Student: The starting design is a nanobody against a ParB/Sulfiredoxin domain-containing protein from Bacillaceae.

The target sequence is: MIKLFRKRWMLFDQIVKTYKPFVTVDYGVISVSPNDIIGLSTPVNQVKNSDKMKELRNSLEQKGWHDECPVDLHLYRLPNGKYTVATDGNHRTYLANQLEIPKIKAMVSLLIPETYIPENIKAKIEEYEQKEKTYRFEAEKLSKSLQSLGEKRKKAKDEFAYKNFCKLIDDMYSKRQYMLLGFARFLNFVPNETAD

The nanobody sequence is: QVQLQESGGGLVQPGGSLRLSCAASGFTFSRTYMYWVRQAPEKGLEWVSTIMPANNKTYYKDSVKGRFTVSRDNAKNTLYLQMNSLKPEDAAQYYCAKSGVDSGISRITKSSRGQGTQVTVSS

How does it sit on the target?

Tutor: Every structure and binding effect here is computed, not measured. Residues are numbered sequentially along each chain, without an antibody scheme.

From CDR1, Tyr33 lies against the target's strands, and Arg31 forms a salt bridge with target Glu132. CDR2 touches both the strands and the target's helical Tyr173, while CDR3 reaches target His74, Tyr76 and the loop bearing Thr87 and Asp88. The framework adds contacts too.

Student: What happens with Y59M, in CDR2?

Tutor: The modelled interaction gets much weaker. Binder Tyr59 rests against target Gly28, Val29 and Asp196, and with methionine there the nanobody cannot be placed reliably. A flexible chain may be a poor replacement for a flat ring on this surface. The starting design remains our template, meaning the best design so far.

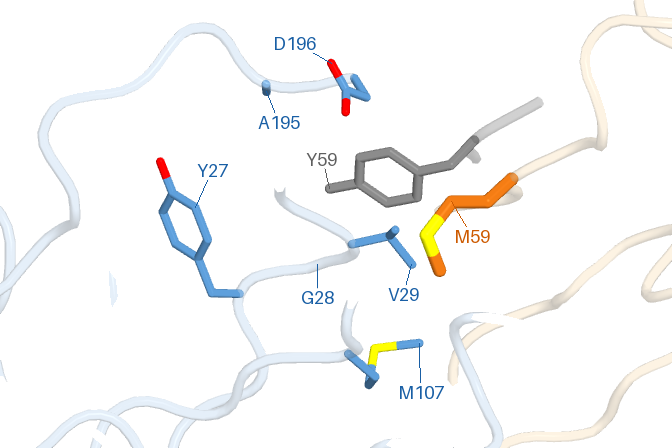
Y59M is shown near target Gly28, Val29 and Asp196, with the old side chain gray, the new one orange and target residues blue. The close-ups each come from a single predicted structure, whose polar contacts are dashed; a bond that most other predictions lack is treated as absent in the text.

Student: And Y33L, in CDR1?

Tutor: This also greatly weakens the modelled interaction. In the template, Tyr33 hydrogen-bonds to target Asp26 and Ser109 and lies against Asp26, His74 and Met107. The mutant has no dependable pose, plausibly because leucine offers neither an aromatic face nor a polar group.

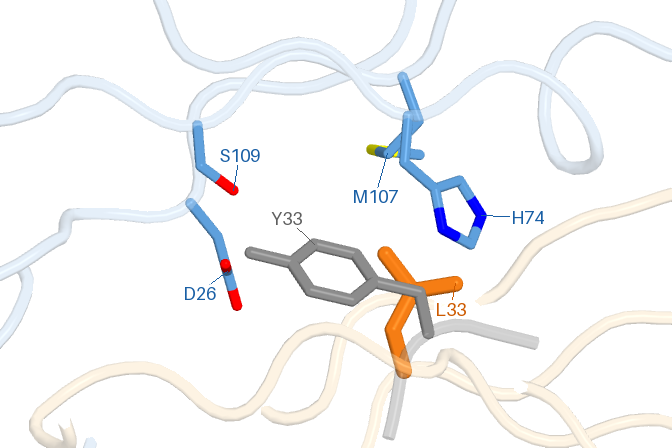
Y33L is shown with target Asp26, His74, Met107 and Ser109.

Student: What about Y33T, which has a hydroxyl?

Tutor: Again the modelled interaction is far weaker, and the placement is uncertain. Threonine is much shorter, so its hydroxyl probably cannot reach the tyrosine's partners.

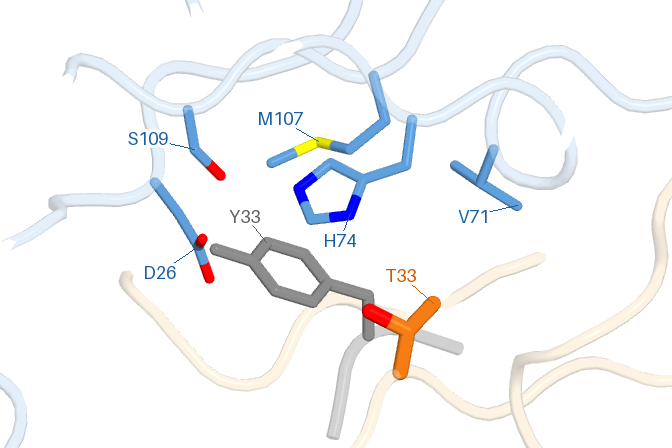
Y33T appears among target Asp26, Val71, His74, Met107 and Ser109.

Student: How does a mutant combining M52Y, Y59V and V101H fare?

Tutor: Its modelled interaction is much weaker. In the template, CDR2's Met52 touches target Asp26, Tyr59 covers target Gly28 and Val29, and CDR3's Val101 meets target His74, Tyr76 and Thr87. No trustworthy pose emerges for the mutant. Losing the ring at 59 is a suspect, given Y59M, but the three effects cannot be separated.

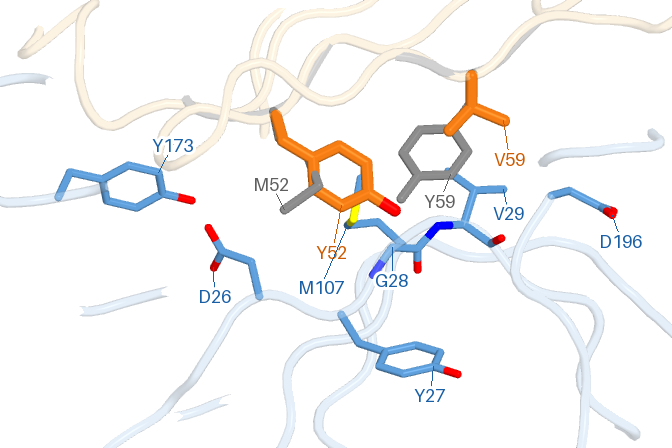
M52Y and Y59V are laid onto the earlier design's pose, near target Asp26, Gly28, Val29 and Asp196.

Student: Suppose A54Y in CDR2 comes with G100F and S111N in CDR3?

Tutor: The modelled interaction weakens sharply. Where binder Ala54 touches target Tyr173, Tyr54 also reaches target Ser174, Gln177 and Tyr178 and bonds to the Asp26 backbone. Binder Gly100 only grazes target Thr87, whereas Phe100 leans on target Asp88. However, binder Asn111 loses the serine's hydrogen bonds to that aspartate, the nanobody shifts, and its Tyr33 gives up the bond to target Asp26 and contact with His74. The added bulk may make new contacts by displacing existing ones.

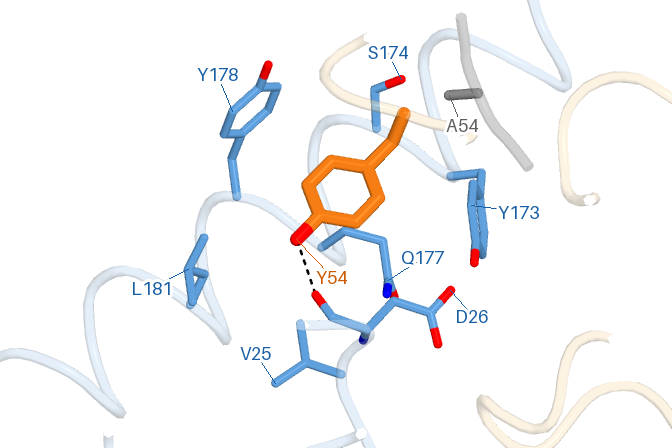
A54Y is shown with target Asp26, Tyr173, Ser174, Gln177 and Tyr178.

Student: What does S99T do in CDR3?

Tutor: It makes the modelled interaction weaker. Binder Ser99 hydrogen-bonds to target His74, but threonine holds no lasting contact. The bond from binder Tyr33 to target Ser109 also goes, although contacts appear between binder Trp47 and target Pro70, and binder Thr50 and target Val71. The extra methyl may keep the hydroxyl from lining up.

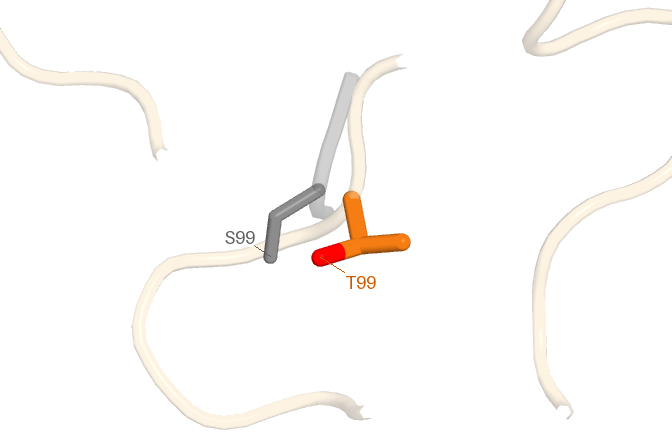
S99T is shown with the old binder laid onto the new pose and no target residue close enough to draw.

Student: And Y33H together with S103H and S111I?

Tutor: The modelled interaction comes out far weaker, with no reliable placement. All three original side chains hydrogen-bond to target aspartates: Tyr33 and Ser103 to Asp26, and Ser111 to Asp88. Disturbing them together may be too much, but no single substitution can be blamed.

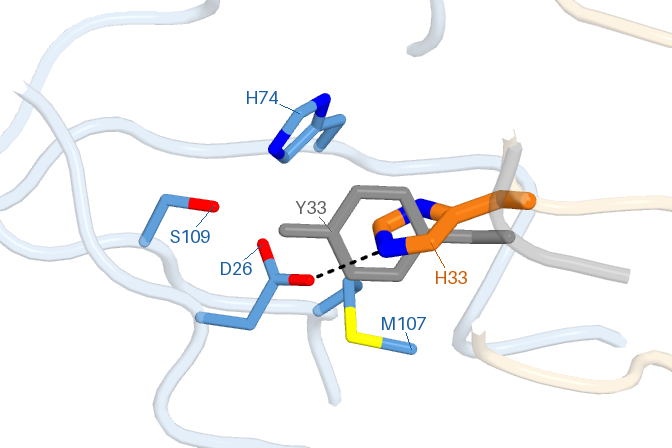
Y33H is shown beside target Asp26, His74, Met107 and Ser109.

Student: What comes of I105T, in CDR3?

Tutor: The modelled interaction gets stronger. Binder Ile105 only brushes target Thr24 and Tyr76, while Thr105 makes a backbone hydrogen bond to that Thr24. Binder Thr50 also gains contact with target Met107. Since the new bond uses the backbone, the smaller, more polar side chain may help by letting the loop settle. This mutant becomes the template.

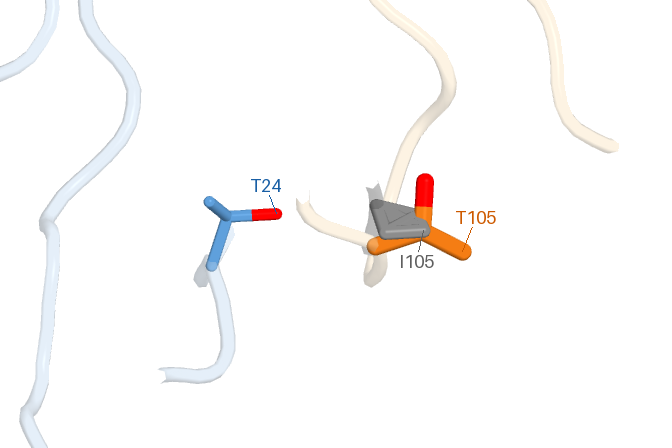
I105T is shown next to target Thr24.

Student: What if S106R is added next door?

Tutor: That strengthens the modelled interaction. Binder Ser106 rests on target Phe22, and arginine hydrogen-bonds to that residue's backbone, despite approaching the like charge of target Arg176. Binder Tyr33 trades its bonds to target Asp26 and Ser109 for the backbones of target Tyr27 and Gly28, and binder Ser103 loses a bond to target Tyr173. The benefit could be local or come from this rearrangement. The template now carries I105T and S106R.

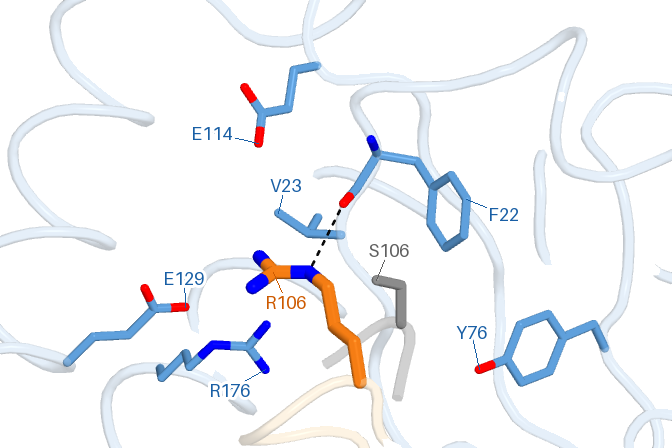
S106R is shown with target residues including Phe22, Val23 and Arg176.

Student: How about R31F, T50S and S103Y, one in each CDR?

Tutor: Together they leave the modelled interaction much weaker. Binder Phe31 lies against target Arg136 but cannot keep the salt bridge to Glu132. Binder Ser50 loses the threonine's contact with target Val29, and binder Tyr103 meets target Tyr173 without the serine's bond to Asp26. The pose moves, and binder Tyr33 lets go of target Tyr27 and Gly28. Lost polar pairings may matter, though none is tested alone.

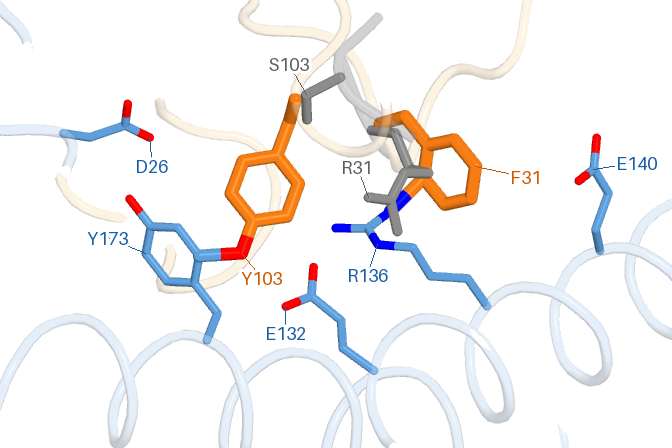
S103Y and R31F are shown near target Asp26, Glu132, Arg136 and Tyr173, with the old binder laid onto the new pose.

Student: What is the effect of Y35I, in CDR1?

Tutor: A large weakening of the modelled interaction. The template's Tyr35 touches target Val71, Asp72 and Met107 and hydrogen-bonds to the aspartate. Isoleucine keeps only the valine contact, and nearby binder Tyr33 loses contact with target Gly28 and His74. The tyrosine seems both to supply a polar bond and to support its neighbor.

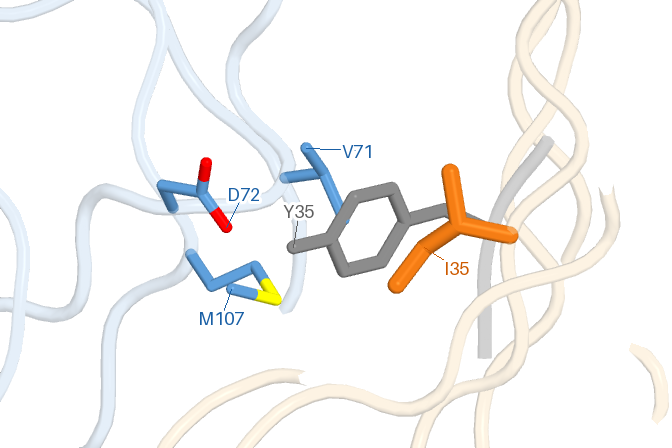
Y35I is shown with target Val71, Asp72 and Met107.

Student: And Y33W with I108P and the reversal R106S?

Tutor: The modelled interaction grows stronger. Binder Trp33 keeps the ring contacts with target Asp26, Gly28, His74 and Met107, lies against Val108, and bonds to Asp26 in place of the tyrosine's bonds to the target backbone. In CDR3, Pro108 retains target Phe12 and Ala86 but drops Tyr76 and Thr87, while Ser106 hardly reaches target Phe22. Binder Arg107 gains a salt bridge to target Asp13, and binder Ser103 switches its bond from target Asp26 to Tyr173.

Tryptophan offers a broad ring with a hydrogen-bond donor, and proline may stiffen the loop, but the credit cannot be divided. This becomes the template, with I105T retained.

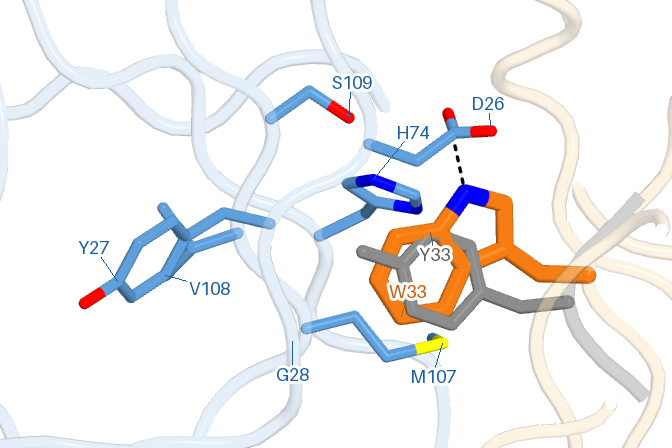
Y33W is shown among target Asp26, Gly28, His74, Met107 and Val108.

Student: Returning to binder position 99, what does S99I give?

Tutor: A far weaker modelled interaction. Isoleucine touches target His74 and Met107 but cannot make the serine's hydrogen bond. Binder Trp33 loses contact with target His74, and binder Val101 with target Tyr76. Taken with S99T, this suggests a tight site that suits a small, unbranched hydroxyl side chain.

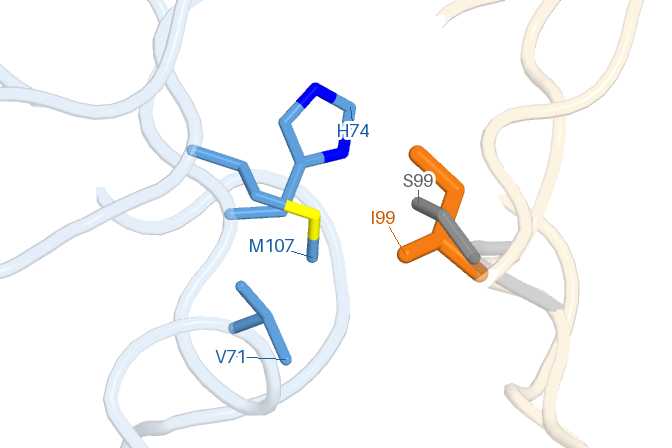
S99I appears with target Val71, His74 and Met107.

Student: What about S111G?

Tutor: The modelled interaction is essentially unchanged, so the template keeps serine. Glycine gives up contact with target Asp72 and the side-chain bond to target Asp88, yet preserves the backbone bond to the latter. The serine side chain apparently adds little.

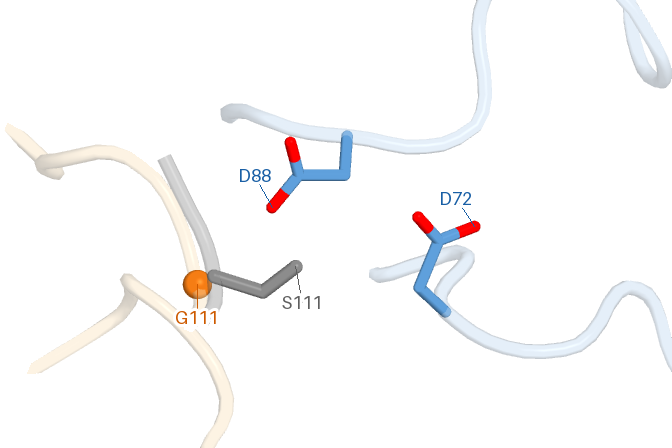
S111G is shown near target Asp72 and Asp88.

Student: And V101Y?

Tutor: Here the modelled interaction gets weaker. Like valine, binder Tyr101 lies against target His74 and Tyr76, and it adds a bond to target Thr24 and contact with Ser109. Elsewhere, despite some gains, binder Trp33 loses target Val108, binder Met52 loses target Gly28, and binder Thr109 loses its backbone bond to target Thr87. Fitting the larger ring probably unsettles its surroundings, and valine stays.

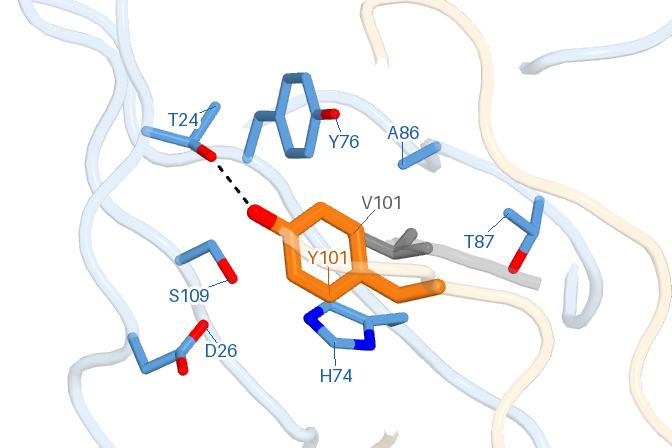
V101Y is shown with target Thr24, His74, Tyr76 and Ser109.

Student: Which design is best overall?

Tutor: The one carrying Y33W, I105T and I108P. Its modelled interaction is far stronger than the starting design's, and its interface is predicted with confidence.

Its sequence is: QVQLQESGGGLVQPGGSLRLSCAASGFTFSRTWMYWVRQAPEKGLEWVSTIMPANNKTYYKDSVKGRFTVSRDNAKNTLYLQMNSLKPEDAAQYYCAKSGVDSGTSRPTKSSRGQGTQVTVSS

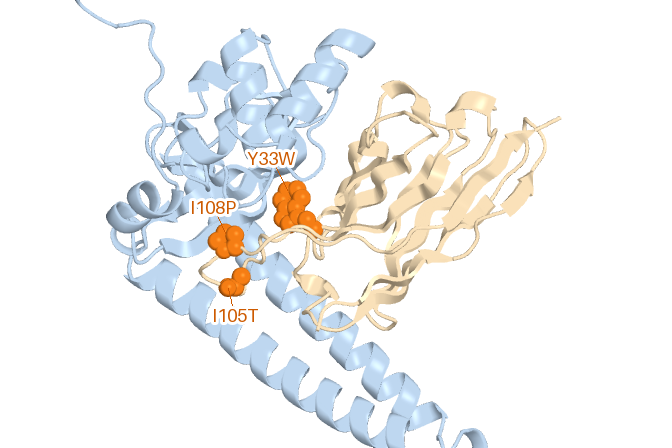
The whole final complex shows the target in pale blue and the binder in pale orange, with side chains that differ from the start as orange spheres.

Student: So what does this target want from a binder?

Tutor: The predictions favor large aromatics that can hydrogen-bond. At binder position 33, that means tryptophan or tyrosine over target Asp26, His74 and Met107. They also favor binder Tyr35 against target Asp72, and binder Tyr59 over target Gly28 and Val29.

In CDR3 they favor compact residues: serine at 99 for target His74, valine at 101 and threonine at 105, with proline at 108 supported only in combination. Backbone bonds from binder positions 109 and 111 hold the target's Thr87 and Asp88, and 111 tolerates glycine. The best design also pairs its Arg31, Arg107 and Arg113 with target Glu132, Asp13 and Asp72, though none of these pairs is tested alone.

The predictions argue against giving up the rings at 33, 35 or 59, against branching at 99, and against bulk that wins local contacts while displacing the rest of the interface.